Part of a small protein's surface is greasy, and the rest carries charge. What should a binder put against each part? The target here is a DNA-binding XRE family transcriptional regulator from Sphingobacterium, and the binder is an 89-residue miniprotein. A side chain that suits an oily patch may be wasted, or even unwelcome, a short distance away beside a lysine or a glutamate. Every statement about structure or binding below comes from computer prediction, not from experiment.

The target's sequence: MKIGNTIKGLRKSQGLNQSELSEKAGITQTALSQIEGNKKFPSQNTLEAISAALGVTNAAIYIMSATVDDVPAENRETFKKVYPSLKNMLEELFIS
The starting binder: MKKKKKKKLDKILFVEFFAEALKIIILNMNPNFKEEDVKAYYDPETGKGTLILKDNGKEIFNVVFDATPDGFEKAIKELKKLKKELEKQ

Co-folded model of the target and the binder:
């Protein structure tokens, strides 16, 4: 799961630079850059602050960041079949 | 006697993940929808997921789906219909 990619995509879709989002979330720009680069995983409190600043929930970020590797082996074929449609709906709501 | 300690992939049951995603999608279809207006859950006794949307206490959308690829696709189709209907208003 690479939540940094999701956070970066949401930030860019809202026209925010890293300085603006980090200020809104009450974290340093360096911390945000490391999180977006998947070099540092945020604490629960930090993720809540980022999510609130982006106008989404932690759950939305986790769901949009899911990959086939996050899914139990017995569900991977189902995931591959149905998740692209689900993710597209989520992206239409939050990223476009 | 089977004692399998699998590595826990217990972070996400796929049907609960799917139901939560559908809830998030509905909540963001209309800014007037609130968390208390949407229920999304899995019933292990029936093996089915349920998604309900209420408007002023009245149920206006309901889908019950099997935790199968076809059931998940049905739920997505019903949600797309709801989205399209709400966009016409």
């Amino acid at each position: 799961m690479k939540i940094g990619n999701t956070i970066k995509g949401l930030r860019k879709s809202q026209g925010l630079n890293q300085s603006e989002l980090s200020e809104k979330a009450g974290i340093t720009q360096t911390a945000l850059s490391q999180i977006e680069g998947n070099k540092k995983f945020p604490s629960q409190n930090t993720l809540e602050a980022i999510s609130a600043a982006l106008g989404v929930t932690n759950a939305a970020i986790y769901i949009m960041s899911a990959t086939v590797d996050d899914v139990p082996a017995e569900n991977r074929e189902t995931f591959k079949k149905v998740y692209p449609s689900l993710k597209n709906m989520l992206e239409e709501l939050f990223i476009s | 006697m089977k004692k399998k300690k699998k590595k826990k992939l217990d972070k996400i049951l796929f049907v609960e993940f799917f139901a939560e995603a559908l809830k998030i999608i509905i909540l963001n279809m209309n800014p007037n929808f609130k968390e208390e207006d949407v229920k999304a859950y899995y019933d292990p006794e029936t093996g089915k997921g349920t998604l309900i949307l209420k408007d002023n206490g009245k149920e206006i959308f309901n889908v019950v789906f099997d935790a199968t690829p076809d059931g998940f696709e049905k739920a997505i189709k019903e949600l797309k219909k709801l989205k399209k209907e709400l966009e016409k208003q």

Most of the target's site is nonpolar: I63, F79, V82, L86, M89, L90, L93 and F94, with small alanines at A60 and A66. Polar and charged groups, among them E74, N75, K81 and S85, sit among them. The binder meets this surface with two helices. On its first helix, F14, F17 and F18 face the target's N75 to L86 stretch and I63, while I24, I25 and N28 reach towards A60 and the M89 to F94 end. On its second helix, P69, F72, E73, I76 and L79 run alongside T78, V82, S85 and M89.

What happens to binding when L9F, L22A, F72L and E73K enter the starting design together? They are predicted to impair it severely, so the starting design remains the working design. F72 rests on the target's T78 and V82, and E73 lies against V82; L22 only grazes L86, and L9 has no steady contact. The model finds no dependable placement for the variant, so its new contacts cannot be read. Shrinking an aromatic ring and leaving a charge beside V82 may both hurt, but the four changes are not separated.

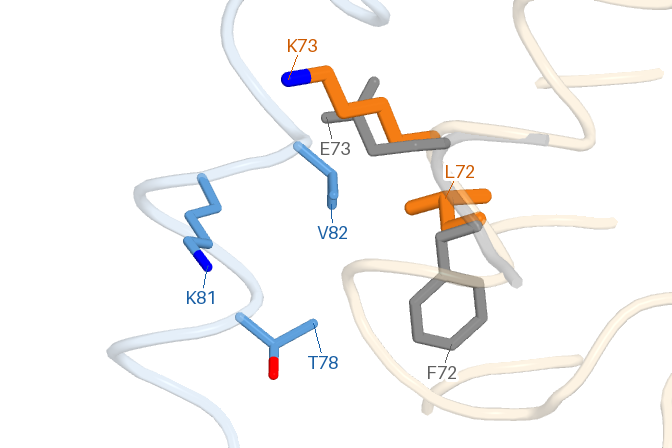
Binder changes F72L and E73K, laid onto the earlier design's pose, near target T78, K81 and V82, with old side chains gray, new ones orange and target residues blue. These views use one predicted model apiece and draw its polar contacts as dashes; the discussion ignores those that don't recur across predictions.

Is the variant with I25V and L79F predicted to be the better binder? No, it is predicted to be comparable, and the working design stays put. V25 still touches the target's M89, L90 and L93, as I25 did, and F79 still meets M89, as L79 did. Each swap keeps a nonpolar side chain against nonpolar neighbors, which probably explains why so little moves.

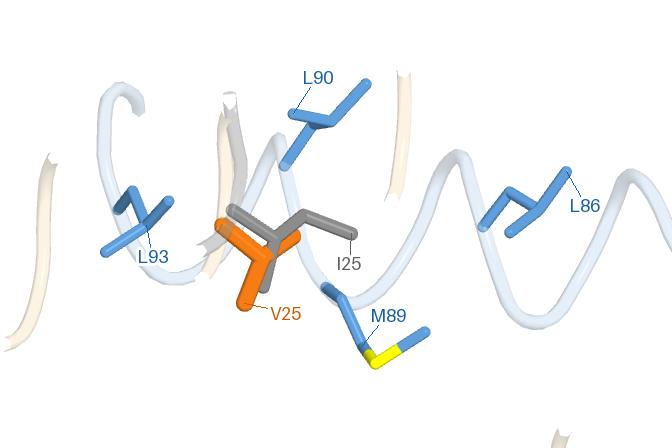
Binder change I25V beside target L86, M89, L90 and L93.

G49A and P69A come next. What is their predicted effect? Improvement, and a plain one, so both changes are carried forward. Position 49 lies in a strand away from the target and makes no steady contact before or after. On the second helix, P69 touches the target's T78, while A69 touches both T78 and K81. Alanine suits a helix better than proline does, which may help, though the pair does not show which change matters.

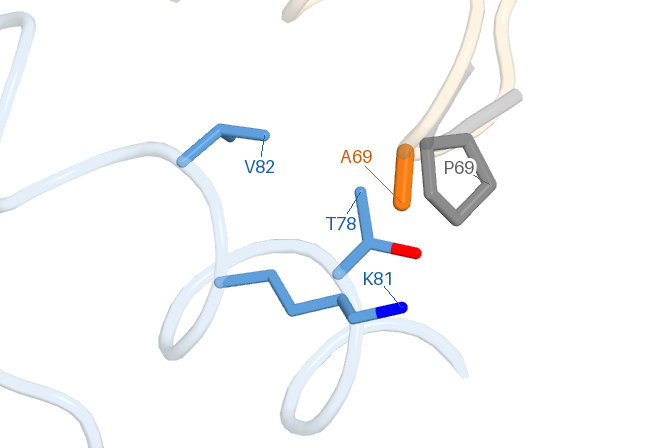
Binder change P69A beside target T78, K81 and V82.

Now take four changes to the working design: K11N, F14E, F17M and I76Y. What do they do to binding? The prediction is a severe loss, and none is kept. Before the change, F14 sits among the target's V71, N75, T78 and F79, F17 covers I63, A66, F79 and Y83, I76 rests on S85, and K11 only brushes N75. The variant has no trustworthy modelled pose. Putting a negative charge where F14 met nonpolar side chains is a likely problem, but the other three changes share the blame.

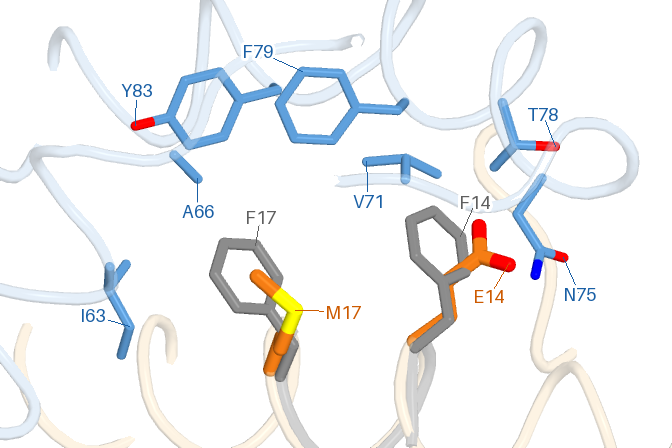
Binder changes F17M and F14E, laid onto the earlier design's pose, near target I63, A66, V71, N75, T78, F79 and Y83.

Would F14T with N28M be predicted to bind better? No, much worse, and the working design is unchanged. Threonine is smaller and more polar than the F14 ring that lies against the target's V71 and F79. At the other end of the helix, N28 touches L93 and F94, and methionine replaces it. The interface cannot be modelled with confidence, so losing the ring at position 14 is only a plausible cause, and N28M may contribute.

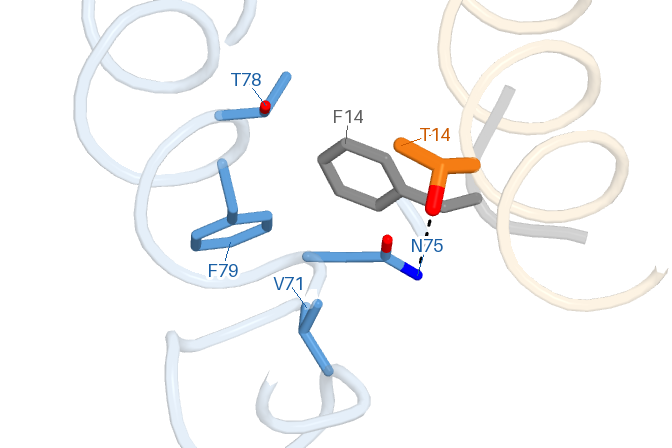
Binder change F14T near target V71, N75, T78 and F79.

I25L stands alone, moving one methyl group along the side chain. A verdict on its predicted effect? Decline, of a plain size, so I25 stays. Both I25 and L25 touch the target's M89, L90 and L93, so the contacts do not explain the result. The difference may lie in how well each shape fits, which a list of neighbors cannot show.

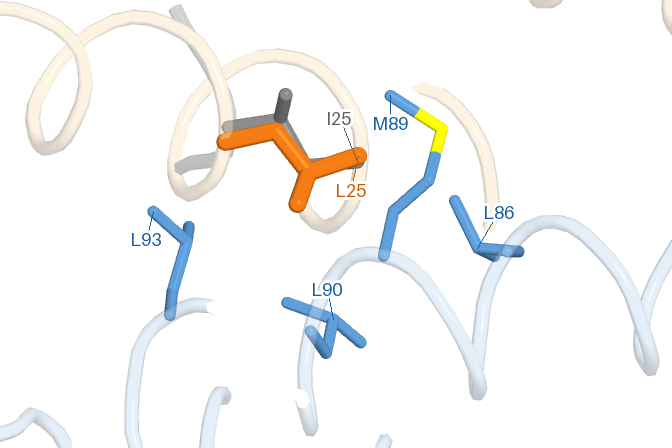
Binder change I25L beside target L86, M89, L90 and L93.

Another single change, E73L, swaps a charged side chain on the second helix for a greasy one. What does that do? It is predicted to strengthen binding plainly, and L73 joins the working design. E73 already lies against the target's V82, and L73 keeps that neighbor, while nearby I76 now also reaches L86. The likely reason is simple: a nonpolar side chain suits valine better than a carboxylate does.

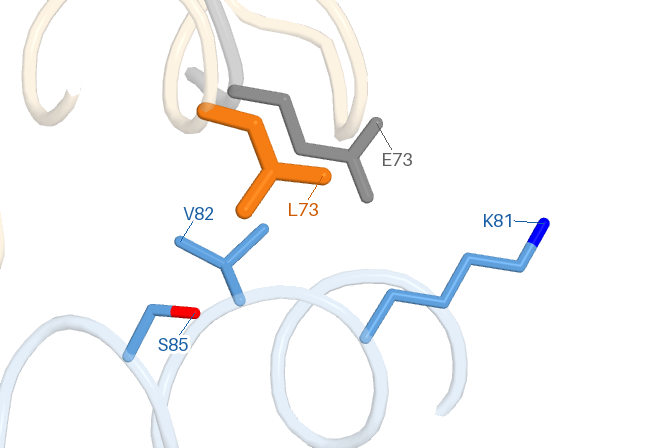
Binder change E73L near target K81, V82 and S85.

Is the variant carrying F18L and I24M predicted to be better? No, it comes out about level, so neither change is kept. L18 holds on to the target's V82 and L86 but gives up F79. M24 keeps A59 and A60, drops F94, and picks up I63 and L90. Elsewhere, E20 and A21 lose their contacts with I63. Gains and losses may roughly cancel, with nonpolar side chains still filling both positions.

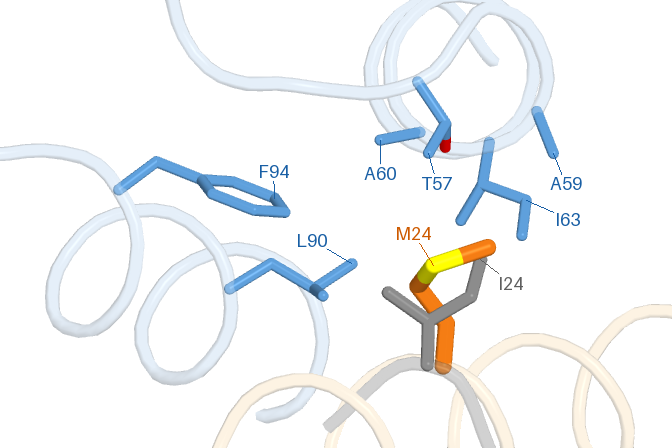
Binder change I24M near target T57, A59, A60, I63, L90 and F94.

Suppose I24V, I25L and A69P go in together, the last restoring the proline. The predicted effect? Decline, and a large one, leaving the working design alone. I24 had touched the target's A59, A60 and F94, I25 had covered M89, L90 and L93, and A69 had met T78 and K81. No reliable pose survives to show what replaces them. I25L was already predicted to be harmful alone, so it may contribute; the shares of I24V and A69P remain unknown.

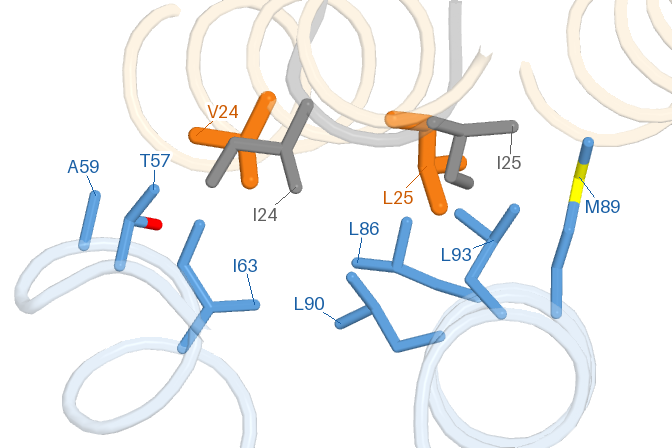
Binder changes I24V and I25L near target T57, A59, I63, L86, M89, L90 and L93.

K11Y, on its own, trades a flexible positive charge for a bulky aromatic ring. How does binding respond? It is predicted to weaken plainly, and K11 remains. Both side chains merely graze the target's N75, so the ring gains no firm partner. F72, on the other helix, loses its contact with T78, but nothing in the contacts shows clearly why.

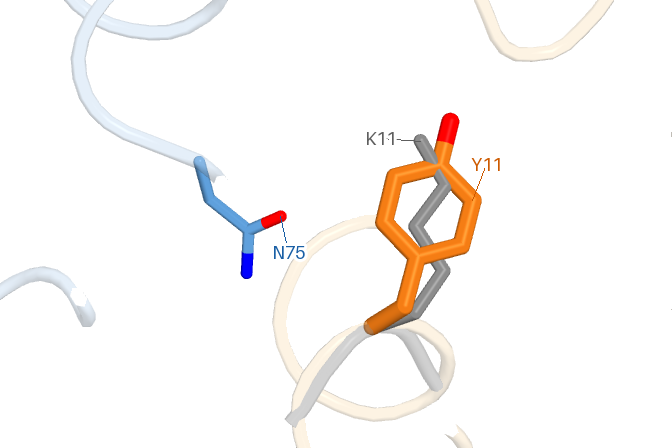
Binder change K11Y beside target N75.

Is a variant with K5E, F14L, E20D and M29F predicted to be the better binder? Yes, plainly better, and all four changes are carried forward. L14 keeps the target's N75, T78 and F79 but leaves V71. F29 finds M89, where M29 had no steady partner, while the shorter D20 only skims I63 and E5 touches nothing steadily. D10 gains a hydrogen bond from its backbone to N75, although A69 and F72 lose T78, and L73's hold on V82 loosens. The new nonpolar contact at F29 may help, but the four are not tested apart.

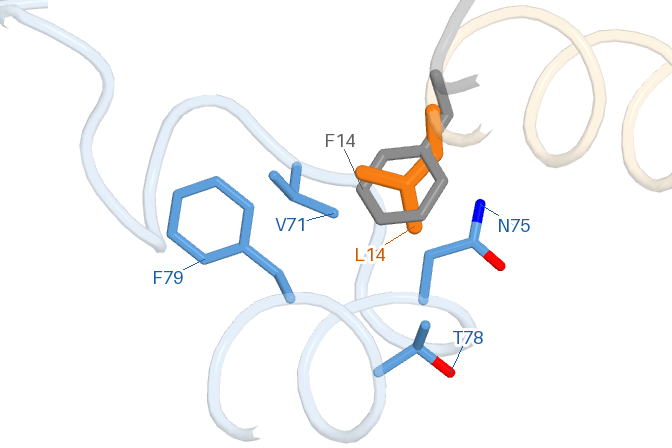
Binder change F14L near target V71, N75, T78 and F79.

K11F, F72W and L79P arrive as a trio. What verdict describes the predicted consequence? Decline, again large, so the working design holds. F72 had been resting on the target's V82, while K11 and L79 made only slight contact with N75 and M89. The model offers no secure pose. Proline tends to disrupt a helix, making L79P a reasonable suspect, but the larger ring of W72 and the loss of K11's charge cannot be ruled out.

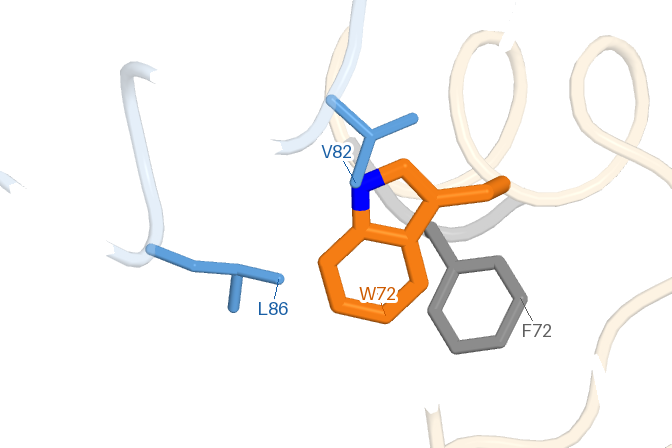
Binder change F72W, laid onto the earlier design's pose, near target V82 and L86.

At D10 the binder places a negative charge close to the target's E74, also negative. So what do D10Y and L73H do together? They are predicted to impair binding plainly, and neither is adopted. Y10 still touches P72, and the backbone at that position still hydrogen-bonds to N75. H73 makes a side-chain hydrogen bond to the backbone of K81, whereas L73 had lightly touched K81, V82 and S85. Removing the like charge does not rescue the pair; giving up a greasy side chain near V82 may cost more than the new hydrogen bond returns.

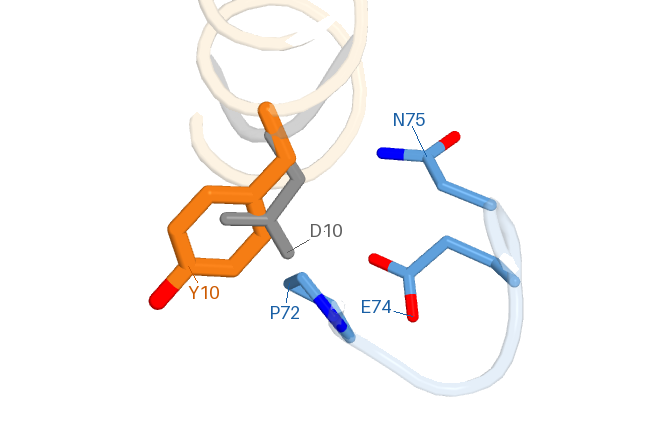
Binder change D10Y near target P72, E74 and N75.

Would A21I, N28Y and L73Q be predicted to improve matters? No, they are predicted to do far worse, and the working design continues. A21 is a small side chain against the target's I63 and L86, N28 meets L93 and F94, and L73 brushes V82 and its neighbors. Without a dependable pose, the new contacts are unknown. Extra bulk at 21 and 28 may crowd the interface, and Q73 brings polarity near V82, but no one change can be singled out.

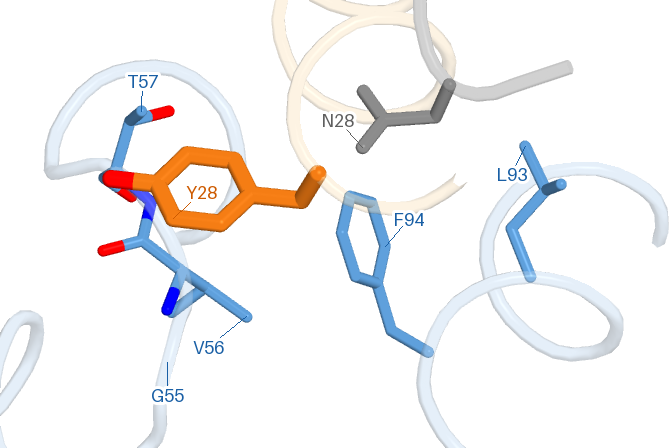
Binder change N28Y, laid onto the earlier design's pose, near target G55, V56, T57, L93 and F94.

I24L, E78K and K88S are combined next. Their predicted effect? Improvement, of a plain size, and all three enter the working design. I24 touches the target's A59, A60 and F94; L24 keeps A60 and F94, gives up A59, and adds I63 and L90. Positions 78 and 88 have no steady target contact before or after. Leucine's broader reach across nonpolar residues is the most visible reason, though the other two changes may matter indirectly.

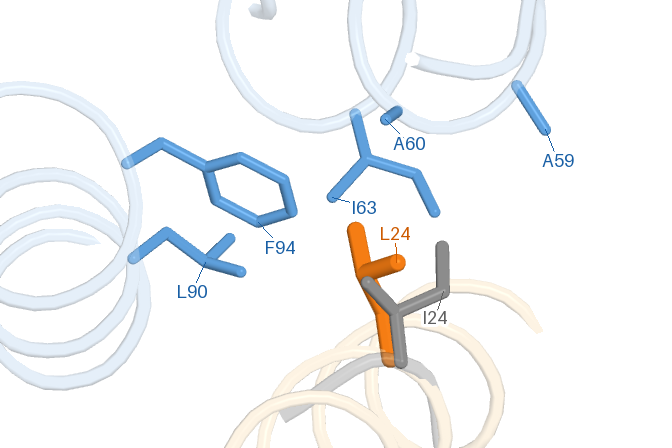
Binder change I24L near target A59, A60, I63, L90 and F94.

What about F18N, N28I and L79M? They are predicted to damage binding severely, so none is retained. F18 is a busy contact, lying among the target's T78, F79, V82, Y83 and L86, while N28 touches F94 and L79 only grazes M89. No convincing pose is found for the variant. Replacing F18's large nonpolar ring with a small polar side chain is a likely cause, but N28I and L79M are part of the same test.

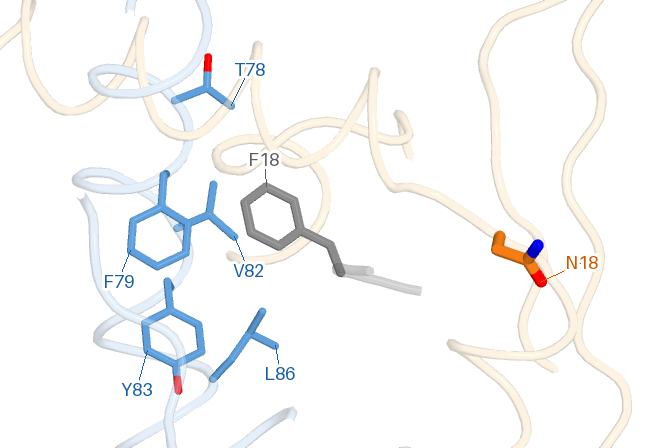
Binder change F18N, laid onto the earlier design's pose, near target T78, F79, V82, Y83 and L86.

Is the variant with D10M and F18I predicted to be the better binder? No, it is predicted to be plainly worse, and both original residues stay. M10 touches the target's P72 and E74 and keeps the backbone hydrogen bond to N75, and K6 gains a salt bridge with E74. Yet I18 has only a light touch on V82 and L86, far less than F18 had. The loss of the ring's coverage probably outweighs the gains, though D10M is not isolated.

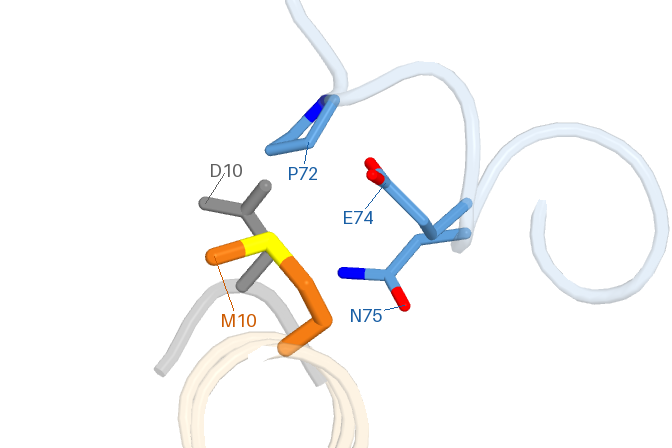
Binder change D10M near target P72, E74 and N75.

The working design is therefore the best overall, predicted to be far better than the starting binder. It carries G49A, P69A, E73L, K5E, F14L, E20D, M29F, I24L, E78K and K88S.

The best design: MKKKEKKKLDKILLVEFFADALKLIILNFNPNFKEEDVKAYYDPETGKATLILKDNGKEIFNVVFDATADGFLKAIKKLKKLKKELESQ

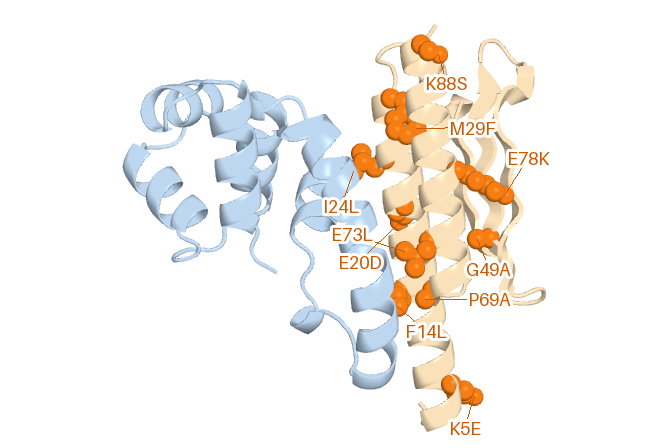
The whole final complex, with the target pale blue, the binder pale orange, and side chains that differ from the start shown as orange spheres.

What does this target want from a binder? The predictions favor a first helix with a nonpolar face. F17 covers the target's I63, A66 and Y83, and F18 spans T78 to L86. At 18, leucine appears tolerable alongside I24M, but the variants with isoleucine or asparagine do worse. Position 14 seems to want a nonpolar side chain: leucine belongs to an improved set, while glutamate and threonine appear in failing ones.

Further along, L24 spans A60, I63, L90 and F94, and I25 covers L86 to L93. Isoleucine is the safer choice at 25, since leucine is predicted to be worse when tested alone; valine seems tolerated beside L79F. F29 adds an aromatic contact with M89 and L93. Keeping A21 small and N28 unchanged is prudent, though replacements there were tried only in combinations.

On the second helix, leucine is the clearest choice at 73: it wins alone over glutamate, and the variants with lysine, histidine or glutamine all fare worse. Its direct contact is slight in the later design, so the benefit may not be contact alone. F72 and I76 offer nonpolar contacts near V82 and L86, and A69 is favored over proline, with the doubt that G49A came with it.

At the polar edge, the predictions favor keeping K11, where tyrosine alone is harmful, and D10, whose backbone bonds to N75 despite the nearby E74. Above all, they advise against putting charged or strongly polar side chains into the greasy center, and against assuming that an extra contact at the edge will repay a ring lost from the middle.